# Side-chain substitutions in a minibinder against 5-formyltetrahydrofolate cyclo-ligase

The binder covers a surface of 5-formyltetrahydrofolate cyclo-ligase from Betaproteobacteria that is built largely from loops, together with an arginine-rich helix and short stretches of strand. The loops carry tyrosines, glycines and charged residues of both signs. The binder itself is a helical protein of 64 residues.

Target sequence: MVEPNEDNTAWRRVLRREMVARRGALSDAEHAGLSARIVEQLLAALPTPRVFAFCWPIKHEPDVRAVVESWAMRGAQAALPVVMAEDTPLAFRLWTPEMVLEMDRYGIPTPTAGDLVVPDMILLPLNGFDAAGYRLGYGGGYFDRTLAALSPRPLAVGVGFEVNRLASIRPEVHDQRLDWIVTEAGAVRLAA

Starting binder sequence: MLTKEQKKELIKMLKKLDPYDMKFYKKLFKKAKGFGASPSLLKKIYEIFVSPEDPVEEVINDLE

Backbone model:
């Protein structure tokens, strides 16, 4: 893990606030419509995963939960992230719609049951992103550590709105690159 | 029930927060839960980080 650049950390903090505010300006109807188009892009463009992880949406992130039912019909299993400890890679626990989520000790809704699994695909919400395949998360580096630690590396699929597209998020040495960017406008596989 | 000292500590954390910082959110939630914060207060802390419309000041006012 490399140390963050002090100026870049401050810049990213301001940018994150701006980017979340931009998508928060979407009306509920716009948000729902754009989220549905992202689900259409996922289903049309990506391979069906064996086990995929996603995040419960927060702060007006795209709501792509509808993909769970469709991929389940194709035999996929869904998982949600589990925080094992501060500053460590995430684990993942199988989830079905019948399962109840409870707040863990870090305030994250997580399944109370279900097996720990290693996903072959992770859907990553994007607060911001650039064409080079780098994303702006919530700070803390959880998904970067997780992608670096998992073997085989899961397919990293960023899901976001076009309003959050940027020229550059000023990537740092250990930032993990996405394999796909999926927005309401389309799905793009990034060159290795 | 939170003590006066515990309320002061939580208010101090809330006044310094970046509400878009997930690492800070996790520390705040863990500390509040460790102090025995009510489920209602824990839910309000969670709402800071799931909804951009819930200002930190409302949680501070509730603690005061």

None of these binders has been made or assayed, and all structures and outcomes are predictions. Each step applies one or two substitutions to the running best, which is replaced only when the variant ranks better.

Step 1. F49W changes a residue in the binder's third helix whose only contact is a backbone hydrogen bond to target K59. The variant ranks better and becomes the running best. W49 keeps that bond and also rests against target I58, K59 and Y138. The larger indole ring probably reaches nonpolar surface that phenylalanine leaves uncovered.

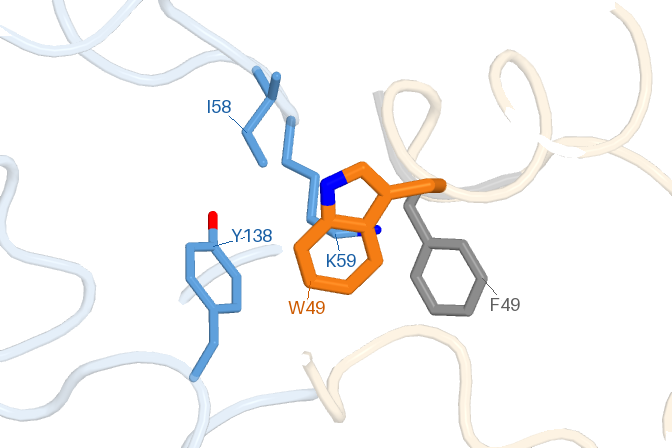
F49W beside target I58, K59 and Y138, with the old side chain in gray, the new one in orange and target residues in blue. Only one of the repeated predictions is pictured each time, with dashes for its possible hydrogen bonds; the description keeps to bonds found in a majority of the models.

Step 2. Y20A+I48T replaces a loop tyrosine lying against target R16, R17, V20 and K59, and a third-helix isoleucine that only grazes K59. This is expected to be a weaker binder, and both substitutions are dropped. A20 reaches only R16 and R17, and T48 makes no lasting contact. Binder D18 also loses target R13, and binder M22 loses its backbone hydrogen bond with target Y138. Removing the ring may loosen the whole loop, although the effects of the two substitutions cannot be separated.

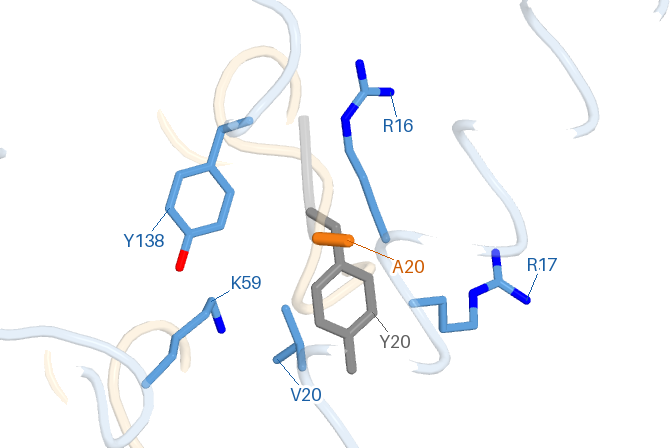
Y20A with target R16, R17, V20, K59 and Y138.

Step 3. D18Y+W49E alters the loop aspartate that forms a salt bridge with target R13, and the tryptophan that contacts target I58, K59 and Y138. The pair ranks far worse and is discarded. The variant cannot be placed reliably on the target, so its contacts are unknown. Losing a charge pair and putting a carboxylate against nonpolar surface could both contribute.

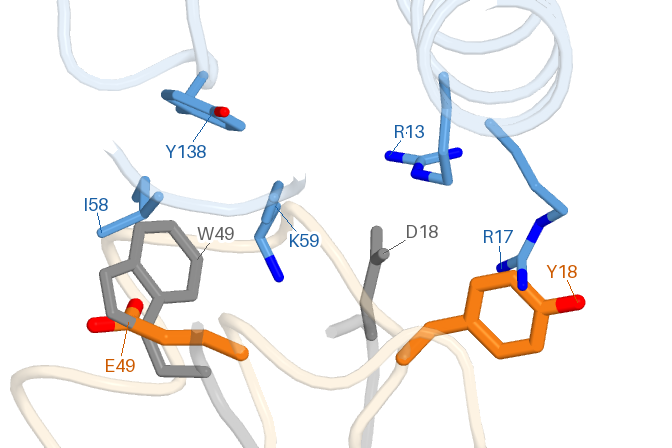
D18Y+W49E laid onto the earlier design's pose, with target R13, R17, I58, K59 and Y138.

Step 4. F29A+K30R acts on the binder's second helix, where F29 lies across target M103, R105, Y106 and G107, and K30 pairs with target E86 while touching Y106. The result ranks worse, leaving the running best in place. A29 hardly reaches the patch that the ring covered. R30 hydrogen-bonds to Y106, but gives up the salt bridge and sits near the positive charge of R105. Either loss could outweigh the new hydrogen bonds from binder K33 and E53 to the target's M103 backbone and H60, respectively.

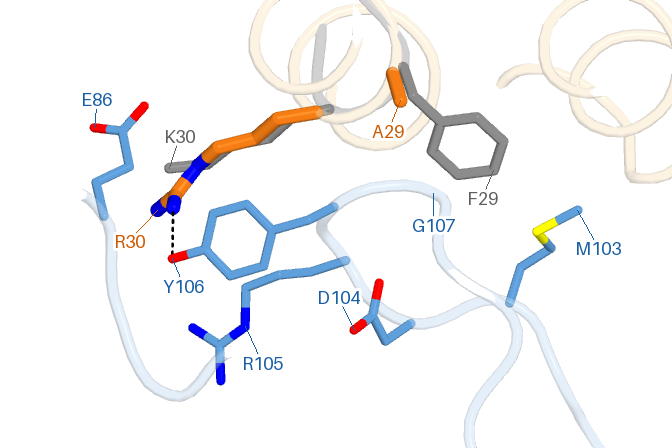
F29A+K30R with target E86 and the stretch from M103 to G107.

Step 5. D18Y, now alone, replaces the aspartate paired with target R13. The variant is expected to be a weaker binder and is not kept. Y18 still leans on R13 but cannot form a salt bridge, which suggests that a negative charge serves better here than a ring. Binder D21 takes up a salt bridge with R13 and binder S51 gains a backbone hydrogen bond to target K59, apparently without making up the difference.

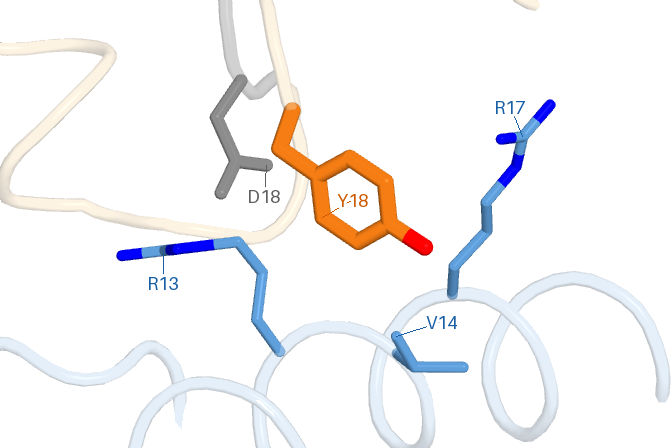
D18Y with target R13, V14 and R17.

Step 6. K26I+Y46E changes a second-helix lysine that touches target Y106, I108 and Y142 and hydrogen-bonds to Y142, along with a third-helix tyrosine resting on target M103 and P109. Together they rank worse, and the pair is set aside. I26 contacts target E86, Y106 and Y142, while E46 retains only M103. Nearby contacts rearrange, and binder P19 loses its backbone hydrogen bond to target K59. Glutamate seems a poor partner for methionine and proline, but this step alone cannot assign the loss.

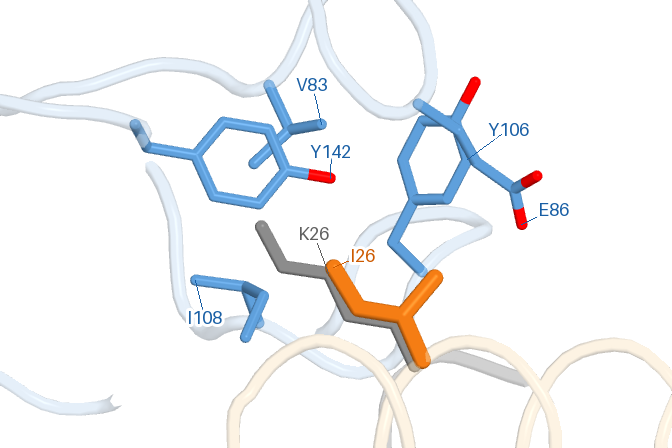
K26I, one of the paired substitutions, with target V83, E86, Y106, I108 and Y142.

Step 7. K26I by itself replaces the same lysine beside target Y106, I108 and Y142. This variant is expected to be a stronger binder, and it becomes the running best. I26 gives up the hydrogen bond and settles against target V83, Y106 and Y142, while binder K33 and S51 gain contacts with target R105 and K59, respectively. A branched hydrocarbon plausibly suits this valine and tyrosine patch better than a charged chain. The comparison also points to Y46E as the liability in step 6.

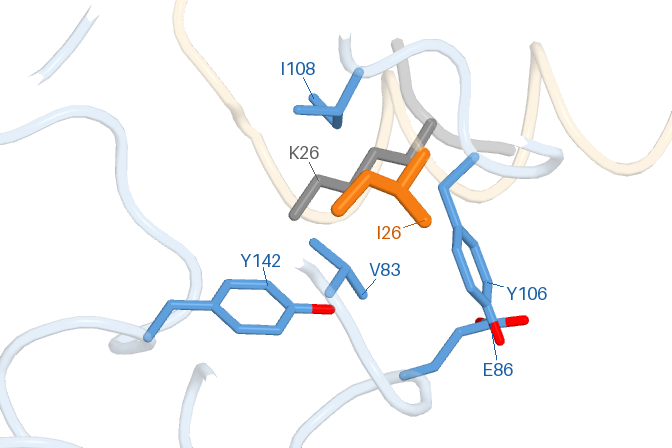
K26I with target V83, E86, Y106, I108 and Y142.

Step 8. D21E+F29Y lengthens a loop aspartate that skims target Y138, G139 and G140, and adds a hydroxyl to the ring covering target M103, R105, Y106 and G107. The combination ranks far worse and is dropped. No dependable model of the complex emerges. Both substitutions are chemically conservative, but each adds bulk near a target glycine, where there may be little spare room.

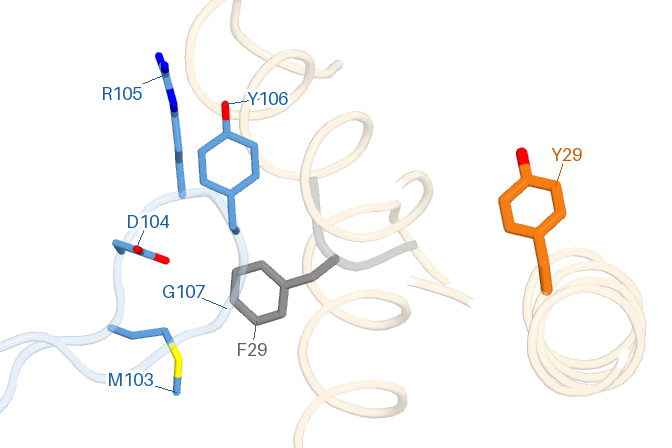
F29Y, with the variant laid onto the earlier design's pose, beside target M103 to G107.

Step 9. Y25T replaces a second-helix tyrosine that lies on target G107 and hydrogen-bonds to its backbone. A far weaker binder is expected, so Y25 stays. T25 has no persistent contact with the target. Binder I26 also loses target V83 and binder P19 loses its bond to target K59, although binder Y46 now touches G107. Threonine has a hydroxyl too, but is probably too short to carry it to the target backbone or to cover the glycine.

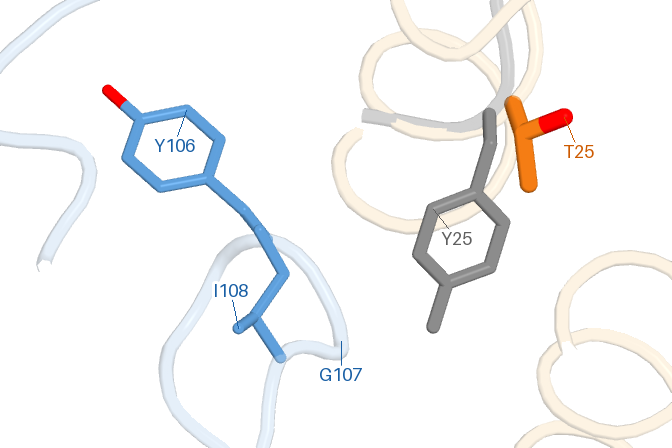
Y25T with target Y106, G107 and I108.

Step 10. D21E alone adds a methylene to the aspartate at the edge of target Y138, G139 and G140. It ranks far worse and is not carried forward. The variant again has no trustworthy placement, so D21E is enough to account for step 8, and the effect of F29Y remains unknown. The faint contacts of D21 do not explain so large a loss. Tight space or a role in shaping the binder's own loop are possibilities.

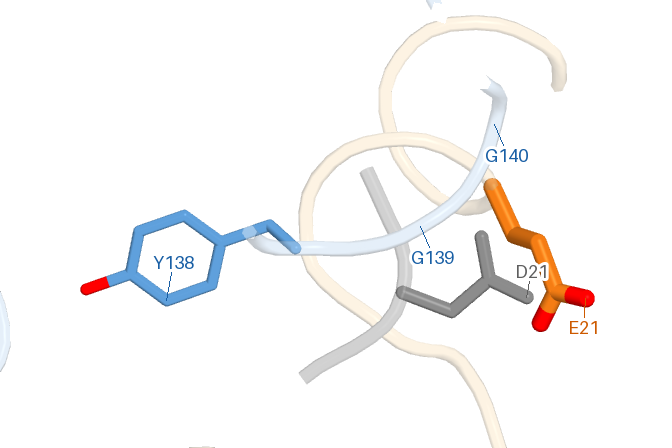
D21E laid onto the earlier design's pose, with target Y138, G139 and G140.

Step 11. Y25F removes just the hydroxyl from the tyrosine that covers target G107 and bonds to its backbone. The variant ranks worse, and the running best is unchanged. F25 still lies on G107, but the hydrogen bond is gone. Set beside the larger loss with threonine, this suggests that ring and hydroxyl both contribute, with the ring supplying contact and holding the hydroxyl within bonding distance.

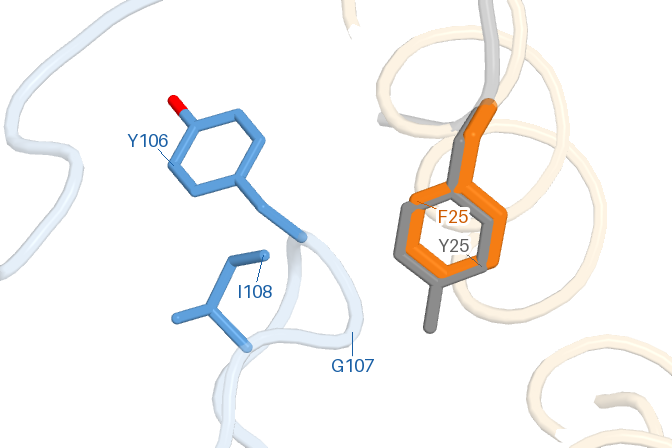
Y25F with target Y106, G107 and I108.

Step 12. Y20R puts a positive charge in place of the loop tyrosine that meets target R16, R17, V20 and K59. The result is expected to be a weaker binder and is set aside. R20 occupies a different spot, forming a salt bridge with target E61, bonding to the backbone of target W56 and touching target I58 and Y138. Meanwhile, binder D18, P19 and M22 lose contacts with target R13, K59 and Y138, respectively. The arginine-rich target helix may repel R20, whose new partners seem not to repay the disturbance to the loop.

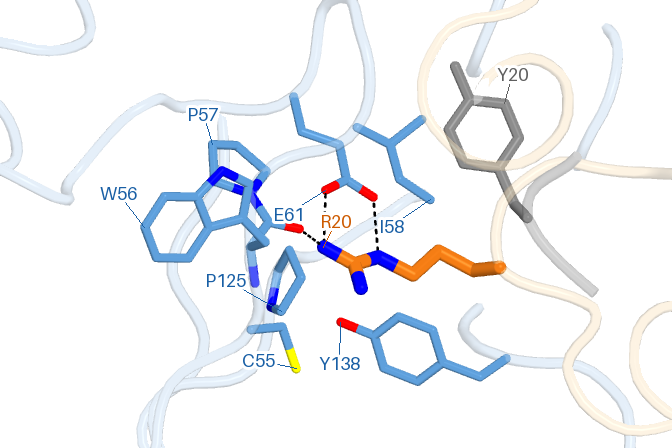
Y20R, with the old binder laid onto the new pose, among target residues including W56, I58, E61 and Y138.

Step 13. I48E changes a third-helix isoleucine whose link to the target is a backbone hydrogen bond to K59. It ranks far worse, so I48 is retained. The bound arrangement is too uncertain to read, and the old contact offers no explanation, since glutamate has the same backbone. The isoleucine may instead support the binder's own fold, positioning the end of this helix against the target.

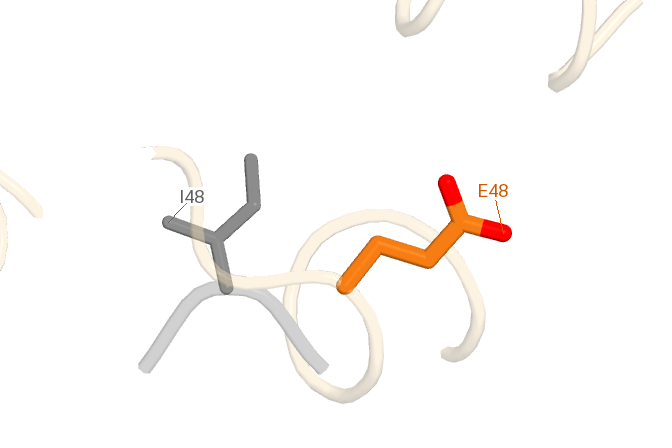
I48E laid onto the earlier design's pose, with no target residue close enough to be drawn.

Step 14. F29L swaps the ring spanning target M103, R105, Y106 and G107 for a smaller, branched side chain. This is expected to be a far weaker binder, and F29 stays. L29 touches only Y106 and G107. The salt bridge from binder D18 to target R13 also disappears, as do contacts from binder K30 to target Y106 and binder S51 to target K59. A flat ring probably spans this patch better than leucine or alanine. Size alone does not explain why the alanine variant in step 4 loses less, but that variant also carries K30R and has a different parent.

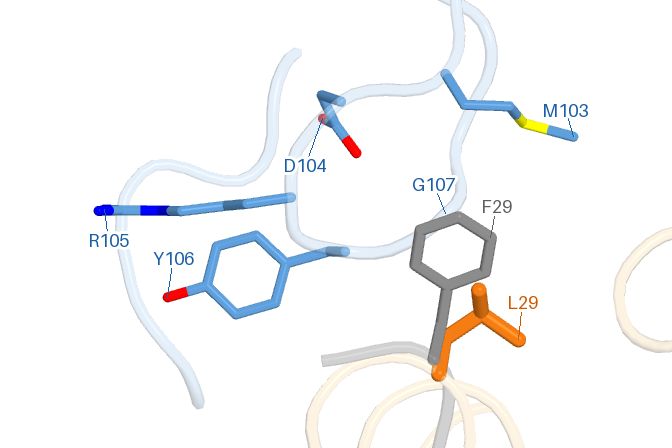
F29L with target M103, D104, R105, Y106 and G107.

Step 15. I26R places a long, charged side chain where isoleucine meets target V83, Y106 and Y142. The variant ranks worse and is dropped. R26 keeps those neighbors and adds a hydrogen bond to Y142, but binder K30 loses its salt bridge with target E86 and binder K33 leaves target R105. Lysine and arginine both bond to Y142 and both trail isoleucine, so that bond may not cover the cost of partly burying a charge.

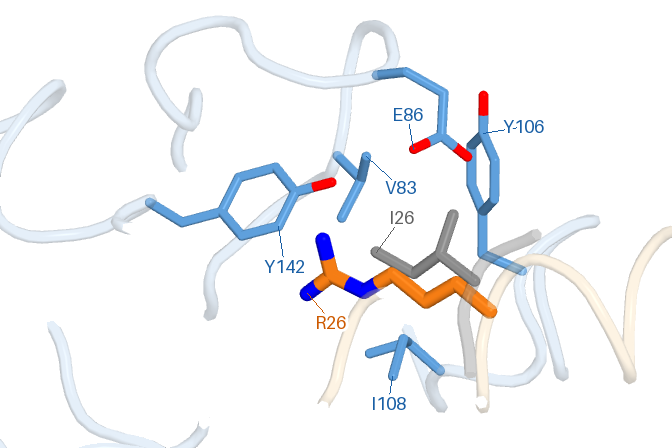
I26R with target V83, E86, Y106, I108 and Y142.

Step 16. D18W+W49I replaces the aspartate paired with target R13, and the tryptophan that rests on target I58 and Y138 and bonds through its backbone to K59. The prediction is a far weaker binder, and neither substitution is kept. W18 lies against target R13 and R17 without a salt bridge, while I49 only brushes I58 and K59. Binder Y25 also shifts its hydrogen bond from the backbone of target G107 to that of Y106. The loss fits the earlier signs favoring an acid at position 18 and a large ring at 49, though their shares are unknown.

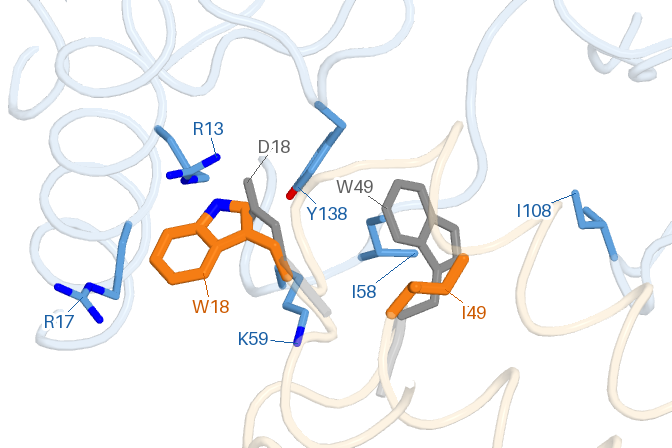
D18W+W49I with target R13, R17, I58, K59, I108 and Y138.

Step 17. F24E+K33Y changes two second-helix residues, a phenylalanine with no stable target contact and a lysine that touches target R105. The pair ranks better and both enter the running best. E24 forms a salt bridge with target R13, Y33 lies against R105, and binder K30 gains packing against target E86. The new charge pair may help, as may exchanging a positive side chain beside an arginine for an aromatic ring. Neither substitution is tried alone, so the credit stays with the pair.

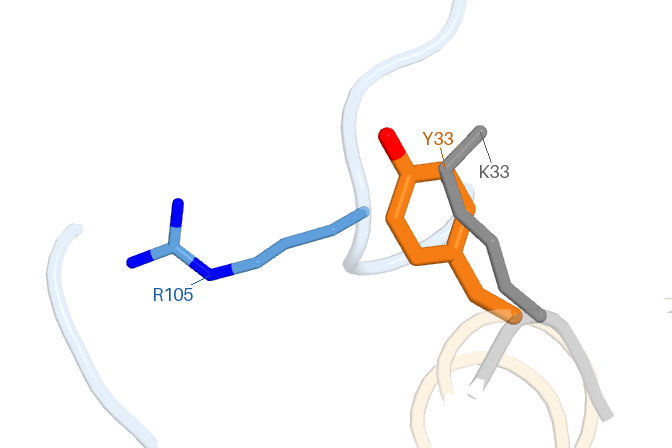
K33Y with target R105.

Step 18. Y20L+W49D replaces the tyrosine against target R16, R17, V20 and K59, and the tryptophan against target I58 and Y138. This variant ranks far worse, and the running best stands. No reliable complex is predicted. Removing both aromatic side chains probably strips away too much packing, and the result resembles step 3, which also puts an acid at position 49 alongside another substitution.

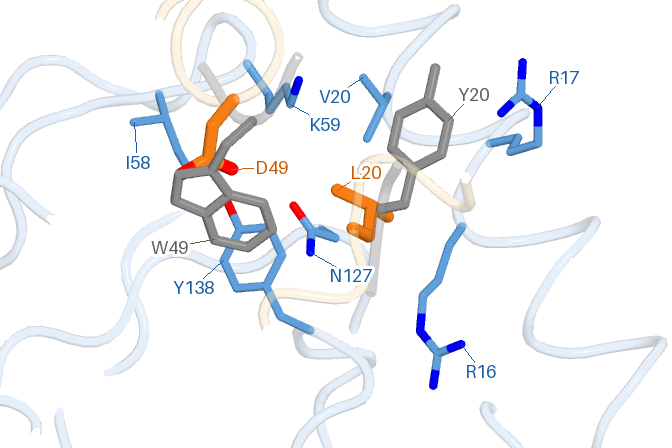
Y20L+W49D laid onto the earlier design's pose, with target residues including R16, R17, V20, I58, K59 and Y138.

The best design overall is the one from step 17, carrying F24E+K26I+K33Y+F49W. It ranks far better than the start, and its interface is predicted with confidence.

Final binder sequence: MLTKEQKKELIKMLKKLDPYDMKEYIKLFKKAYGFGASPSLLKKIYEIWVSPEDPVEEVINDLE

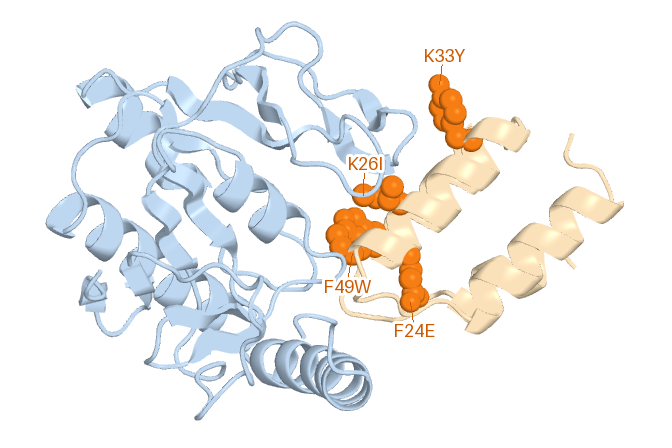
The whole final complex, with the target in pale blue, the binder in pale orange and the side chains that differ from the start as orange spheres.

Against this target, the predictions favor a binder with aromatic rings at several distinct patches. Binder W49 covers target I58 and Y138, binder F29 spans target M103 and R105 to G107, and binder Y25 offers both ring and hydroxyl to target G107. Tyrosine is also preferred at position 20, against the target's arginine-rich helix, and, on less direct evidence, at 46, against target M103 and P109. Position 26 does best with nonpolar isoleucine among target V83, Y106 and Y142.

Around that core, the favored design presents the acids D18 and E24 to target R13, with E24 holding the salt bridge in the final model. Binder K23 and K30 pair with target D87 and E86, and binder Y33, supported only together with E24, lies on target R105. The binder's backbone from I48 to S51 hydrogen-bonds to target K59, and that of M22 to target Y138.

The predictions disfavor smaller replacements for the interface rings, positive charge at binder positions 20 and 26, and acids at 48 and probably at 46 and 49. They also favor keeping D21 and I48, where glutamate brings a large predicted loss even though the original side chains have little contact with the target.